Fitting a helical minibinder to a PadR-family regulator

This site asks a binder to handle two kinds of chemistry at once. Part of it is helical, with exposed tyrosines, a proline and glycines that offer little side chain to grip. Beside that runs a highly charged loop rich in arginine. The target is a bacterial protein containing a PadR transcription regulator N-terminal domain, and the binder has 71 residues.

Target sequence: MAASTSKSDAPALTPAMHHILLALLEGDRHGYAIMQAIELISRGEMRLGPGTLYTSIKKLLDAKLIEETDERPDEDDERRRYYRLSSAGREAVLAETRRLSRLVAFAHKHARHAVLA

Starting binder: MTRLERIFYNEYMKELEKTGSVNPDDLKRLFDRAVEIEKELSKREGKLDEFERNFDSYLDVGKEYLKALAQ

A model of the two together, with the target as the first chain:
């Protein structure tokens, strides 16, 4: 019962928002690094423009799925703004991952010898 | 006014003169174009590292122009 209530309160994840959360799974990143990570994760299929990156980051901040952080790597530039997953953001990406895993399993079972990339 | 802001303003004015209007999707496209131009200029100047360090500041430049798209 409680899980469905939580879903109704959260914004839907766009593909851009989802990829940003994925980019932050391994650690905190500044905006340019997020953009680079998304391109790598998607094997070039998702290339976020700066405008879409900004609007997606703002939506994630407003939904409290990510946070700005003052913690930064040694040697880094003061001008960079770093983001991190909140606990809610981490839970959201893990839940989506479980959902996708079930869909992949279903496709494999019913496509017999799926060779789709 | 930074170089990025000058480039963006020029792209905005060219679009306005050409089509008579600039909607929110056009603003996002023109901002992306302006950042790409700034990147190319920085690359030609041997300052690509500086562009990368300034990238998050470029996002701040866009906030007033792109706020409506974030709703």
């Amino acid at each position: 019962m409680a899980a469905s209530t939580s879903k109704s309160d959260a914004p839907a994840l766009t593909p851009a928002m989802h990829h940003i959360l994925l980019a932050l799974l391994e650690g905190d990143r500044h905006g340019y690094a997020i953009m680079q990570a998304i391109e790598l994760i998607s094997r070039g299929e998702m290339r976020l423009g700066p405008g879409t990156l900004y609007t997606s980051i703002k939506k994630l901040l407003d939904a409290k799925l990510i946070e700005e952080t003052d913690e930064r790597p040694d040697e880094d530039d003061e001008r960079r703004r770093y983001y991190r997953l909140s606990s809610a953001g981490r839970e959201a990406v893990l839940a989506e991952t479980r959902r996708l895993s079930r869909l992949v399993a279903f496709a494999h079972k019913h496509a017999r010898h799926a060779v789709l990339a | 006014m930074t170089r990025l802001e000058r480039i963006f303003y020029n792209e905005y004015m060219k679009e306005l003169e050409k089509t008579g209007s600039v909607n929110p999707d056009d603003l996002k496209r023109l901002f992306d174009r302006a950042v790409e131009i700034e990147k190319e200029l920085s690359k030609r100047e041997g300052k690509l590292d500086e562009f990368e360090r300034n990238f998050d500041s470029y996002l701040d430049v866009g906030k007033e122009y792109l706020k409506a798209l974030a709703q």

All structures and binding effects here are estimated by modeling, and none has been checked by experiment. Each candidate is compared with the parent sequence, meaning the best design up to that point. Swaps are always in the binder.

The first candidate changes glutamate 52 to leucine and arginine 53 to tryptophan, both in helix 3. Neither has contacts to assign, because the starting binder has no reliable placement on the target. Predicted affinity is lower. The placement remains uncertain, so contacts cannot explain the drop, and both swaps are discarded.

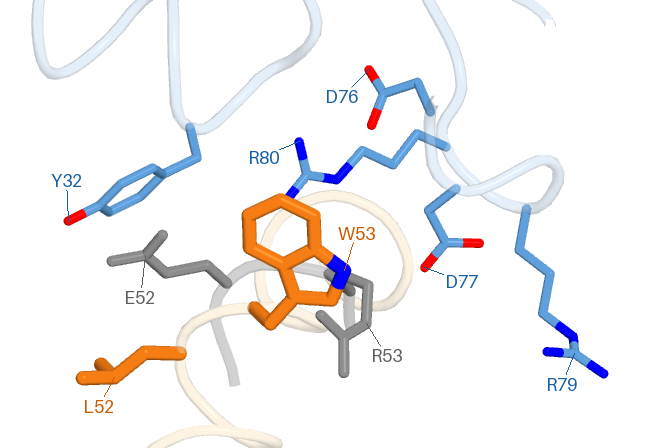
Arginine 53 to tryptophan and glutamate 52 to leucine near target Tyr32, Asp77 and Arg79, with old side chains gray, new ones orange and target residues blue. The close-ups each come from a single predicted structure, whose polar contacts are dashed; a bond that most other predictions lack is treated as absent in the text.

Next, still on that unplaced binder, come valine 35 to methionine in helix 2 and alanine 70 to leucine in helix 3. Predicted affinity is higher, and the pair becomes part of the parent sequence. The binder now settles into a definite position, with Met35 against target Pro50 and Leu70 making no lasting contact. A long, flexible, nonpolar side chain plausibly suits the proline ring, although neither swap is tried alone.

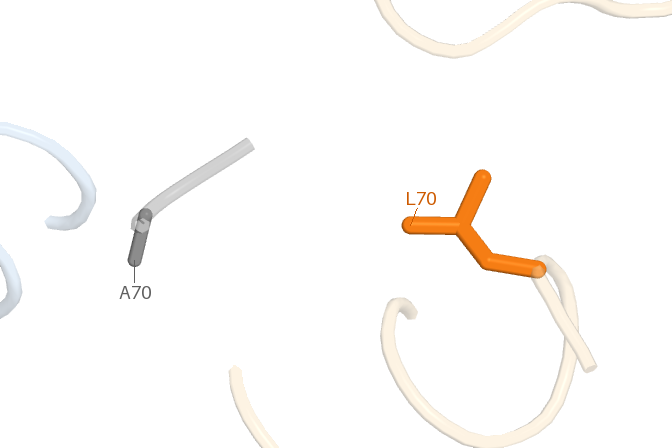
Alanine 70 to leucine, with the old binder laid onto the new pose and no target residue close enough to draw.

In helix 2, binder Lys28 lies across target Gly51 and Thr52. Changing lysine 28 to serine gives lower predicted affinity. Serine only grazes those residues, which suggests that lysine's long hydrocarbon stem provides useful cover. Lysine stays.

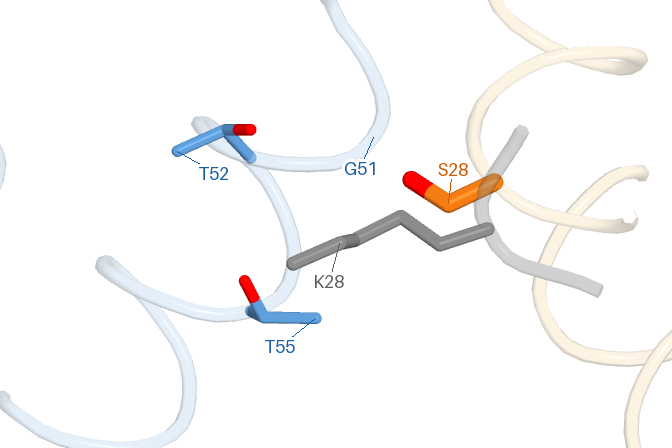
Lysine 28 to serine beside target Gly51, Thr52 and Thr55.

Another candidate combines aspartate 56 to glycine with lysine 63 to tyrosine, both in helix 3. Asp56 touches target His30, Arg80 and Arg81 and hydrogen bonds to the backbone of target Gly31 and Arg81. Lys63 rests on target Tyr54, close to the like charge of Arg81. Predicted affinity is far lower, and the binder loses its defined position. Glycine removes the hydrogen-bonding side chain and tends to loosen helices, but the tyrosine may share the blame.

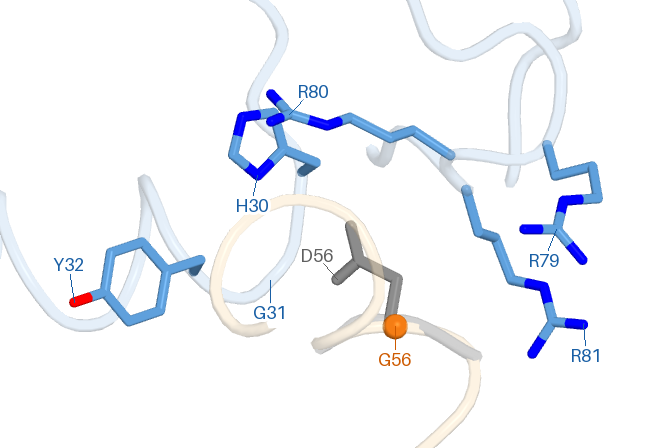
Aspartate 56 to glycine among target His30, Gly31, Arg80 and Arg81.

Pairing lysine 28 to serine with aspartate 56 to serine alters both the cover on target Gly51 and Thr52 and the contacts around target Arg81. Again predicted affinity is far lower, with no dependable placement. The drop exceeds that from Ser28 alone, so Asp56 probably helps hold this parent sequence in place.

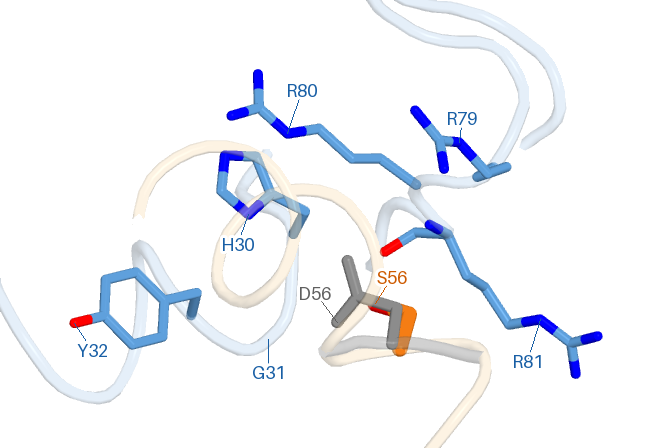
Aspartate 56 to serine near target His30, Gly31 and Arg81, with the variant laid onto the earlier design's pose.

Lysine 28 to valine and methionine 35 to glutamine together change the residues covering target Pro50, Gly51 and Thr52. The result is much lower predicted affinity and an unresolved binding position. Valine is short and poorly suited to helices, while glutamine brings a polar amide to a nonpolar contact, so either could be responsible.

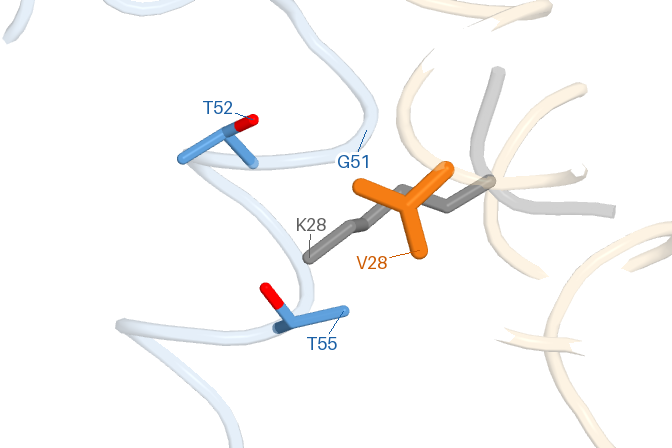
Lysine 28 to valine beside target Gly51, Thr52 and Thr55.

Binder Asp60, in helix 3, forms a salt bridge with target Arg81. With aspartate 60 to lysine, predicted affinity is far lower. The model can no longer place the binder securely, most likely because an attraction to the arginine has become a repulsion.

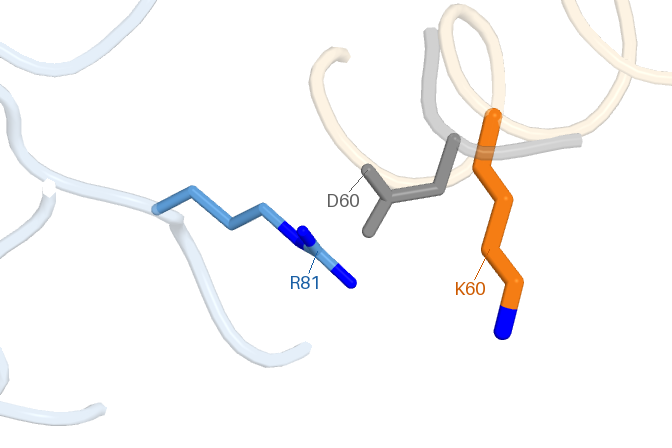
Aspartate 60 to lysine next to target Arg81.

The following candidate makes two swaps, aspartate 32 to glutamate and aspartate 60 to glutamate. Asp32, in helix 2, touches target Pro50 and hydrogen bonds to the backbone of target Gly51, while Asp60 pairs with target Arg81. Predicted affinity comes out much lower, and the placement is lost. Both charges are preserved, so at least one position seems sensitive to the extra carbon that shifts the carboxylate.

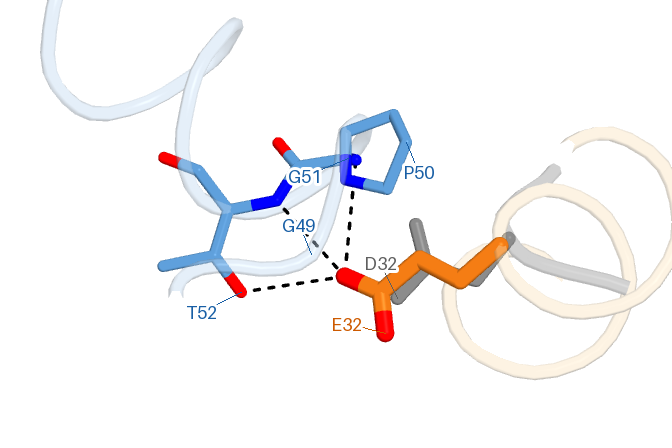
Aspartate 32 to glutamate beside target Gly49, Pro50 and Gly51.

Lysine 28 to glutamate returns to the side chain spanning target Gly51 and Thr52. Predicted affinity is lower here too. Glutamate keeps the Gly51 contact and gains a hydrogen bond to target Thr55, but lets go of Thr52. As with serine, the lost cover may be what matters, and the parent sequence is unchanged.

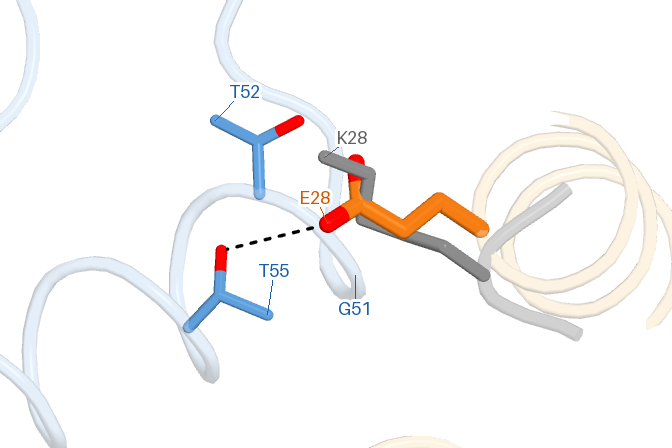
Lysine 28 to glutamate near target Gly51, Thr52 and Thr55.

Binder Gly62, in helix 3, has no consistent contact with the target. Changing glycine 62 to tyrosine makes predicted affinity far higher, and this candidate becomes the parent sequence. The ring lies against target Gly51 and Tyr54, and binder Leu59 now reaches Tyr54 as well. Binder Asp56 gives up its hydrogen bond to target Gly31 and its contact with Arg80. The likely gain is a broad aromatic face filling empty space over a target glycine, and replacing the binder's own glycine may also steady the helix.

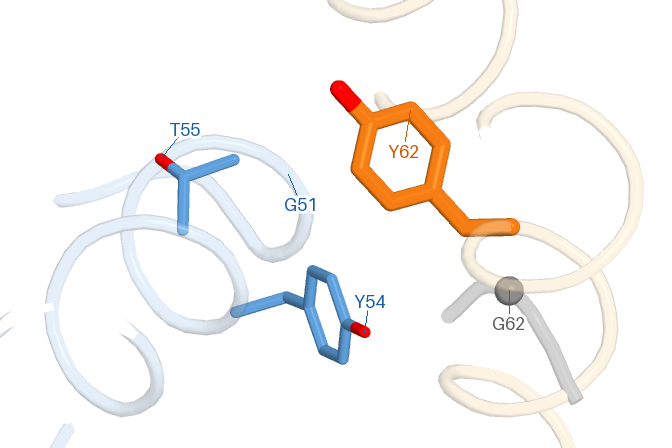
Glycine 62 to tyrosine beside target Gly51, Tyr54 and Thr55.

On this background, lysine 28 to serine and aspartate 56 to serine are tried together again. Lys28 still covers target Gly51 and Thr52, and Asp56 lies against target Arg81, with hydrogen bonds involving both backbones. Predicted affinity is lower, though this time the binder holds its position, perhaps thanks to Tyr62. Ser28 hardly reaches the target, and Ser56 keeps only its bond to the Arg81 backbone.

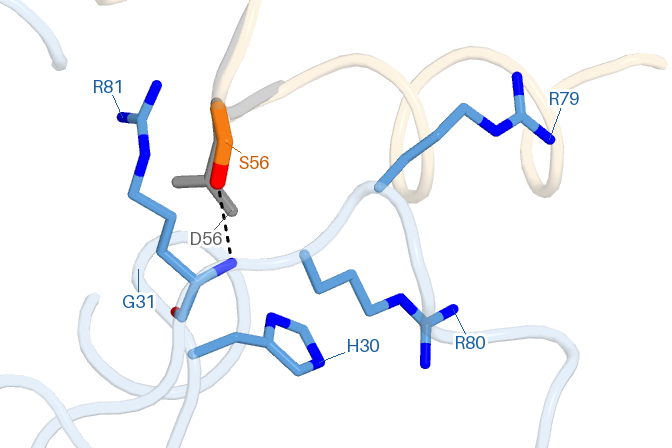
Aspartate 56 to serine near target His30, Arg80 and Arg81.

Aspartate 56 to serine by itself isolates the residue nestled against target Arg81. This also yields lower predicted affinity. Serine still touches the arginine and bonds to its backbone, but the hydrogen bond from the binder's own backbone disappears. Aspartate's shape and negative charge probably fit this basic loop better, and it is retained.

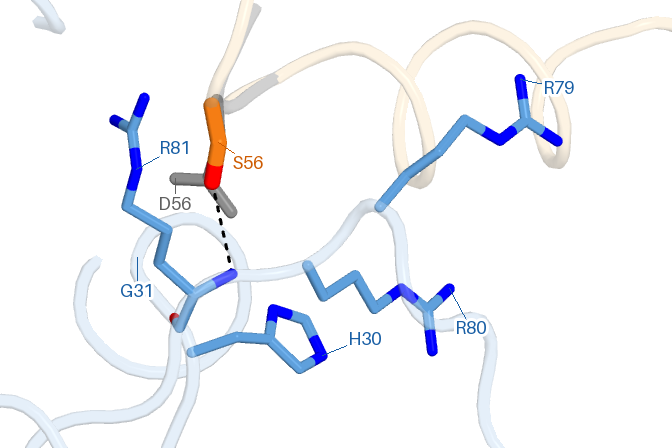
Aspartate 56 to serine with target Gly31, Arg79 and Arg81 around it.

Then come phenylalanine 51 to tyrosine and leucine 59 to glutamate, in helix 3. Phe51 leans on target Tyr32, and Leu59 sits against target Pro50 and Tyr54. Predicted affinity is far lower. Binder Tyr51 keeps the Tyr32 contact, while Glu59 stays on Tyr54 and gains a salt bridge to target Arg81 but leaves Pro50. Binder Phe31 and Phe55 move into contact with Tyr54 as Lys63 loses it. Putting a charge into a nonpolar patch may cost more than the salt bridge repays, though the added hydroxyl at position 51 cannot be ruled out.

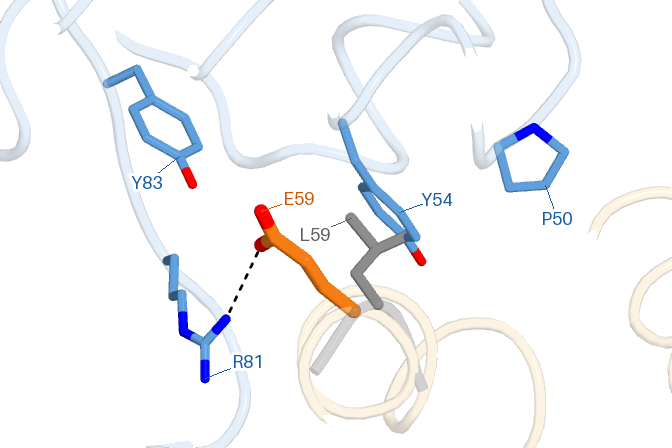
Leucine 59 to glutamate among target Pro50, Tyr54 and Arg81.

Lysine 43 to isoleucine changes a helix 2 residue with no regular target contact. Predicted affinity is essentially unchanged. Isoleucine also stays clear of the target, and although binder Asp56 regains contact with target Arg80, the swap is not kept.

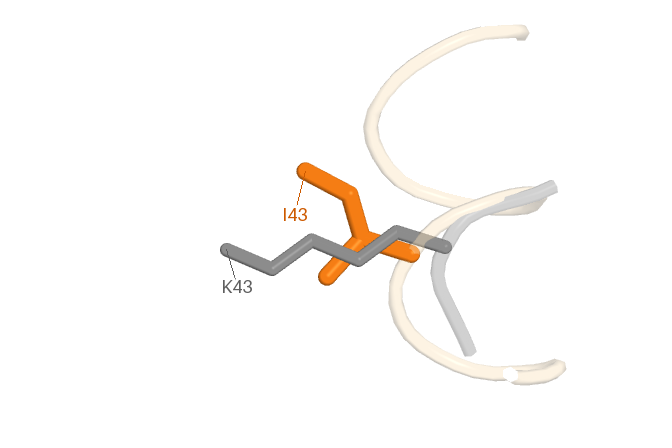
Lysine 43 to isoleucine, with no target residue close enough to draw.

Glutamate 52 to tryptophan is combined with leucine 66 to asparagine. Binder Glu52 lies against target Tyr32, and Leu66, also in helix 3, just brushes target Tyr54 and Thr55. This candidate has much lower predicted affinity. Trp52 still meets Tyr32 and Asn66 skims only Tyr54. Meanwhile binder Phe51 leaves Tyr32, and binder Glu50 and Arg53 lose their salt bridge and contact, respectively, with target Arg79. The bulky ring may displace its neighbors, and asparagine may weaken the helix.

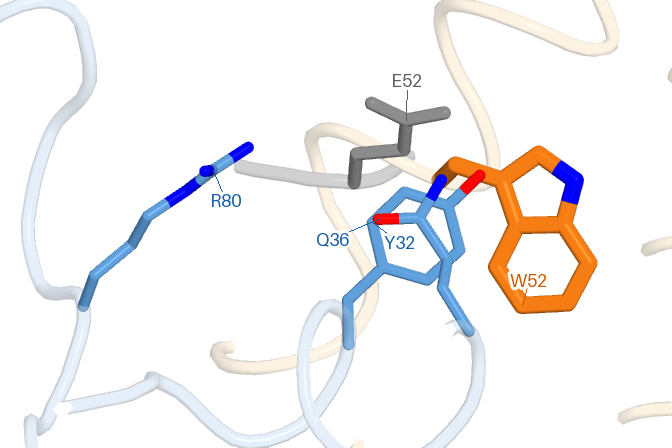
Glutamate 52 to tryptophan near target Tyr32, Gln36 and Arg80.

Glutamate 52 to tyrosine, with glutamate 64 to lysine, again changes the residue against target Tyr32, along with a helix 3 position away from the interface. Predicted affinity is lower. Tyr52 touches and hydrogen bonds to Tyr32, and Lys64 makes no lasting contact, but binder Phe51 again loses Tyr32. Both aromatics at position 52 therefore seem to compete with an existing contact, although neither is tested alone.

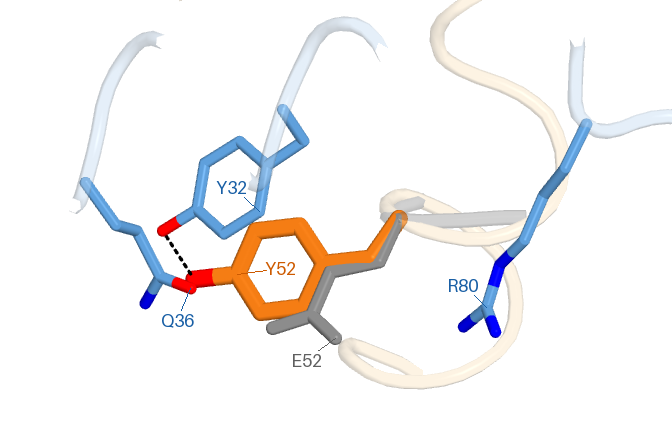
Glutamate 52 to tyrosine near target Tyr32, Gln36 and Arg80.

The best design overall carries valine 35 to methionine, alanine 70 to leucine and glycine 62 to tyrosine. Its predicted affinity is far higher than that of the start, and its interface is modeled with confidence.

Final binder: MTRLERIFYNEYMKELEKTGSVNPDDLKRLFDRAMEIEKELSKREGKLDEFERNFDSYLDVYKEYLKALLQ

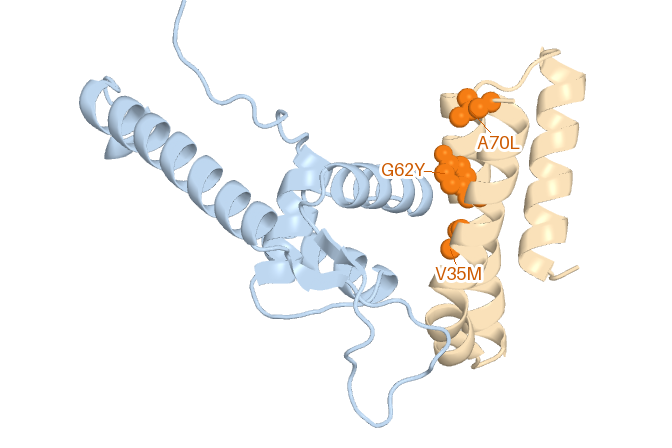
The whole final complex, with the target pale blue, the binder pale orange and side chains that differ from the start as orange spheres.

For this target, the predictions favor nonpolar and aromatic cover over Pro50, Gly51 and Tyr54. Binder Phe31, Met35 and Leu59 gather around the proline, Tyr62 covers the glycine and tyrosine, and the long Lys28 spans target Gly51 and Thr52. Binder Phe55 links Pro50 to target Tyr32, which Phe51 and Glu52 also touch. They likewise favor short carboxylates in precise places: binder Asp32 at the backbone of target Gly51, and Asp56 and Asp60 at target Arg81. Binder Glu50, Arg53 and Asn54 add polar contacts along that loop.

The modeled results argue against shortening positions 28 or 56 and against a positive charge at 60. Less firmly, since these swaps come in pairs, they discourage lengthening the aspartates at 32 and 60, polar residues at 35 or 59, and large rings at 52. A new hydrogen bond or salt bridge is not expected to help here if it costs an existing close fit.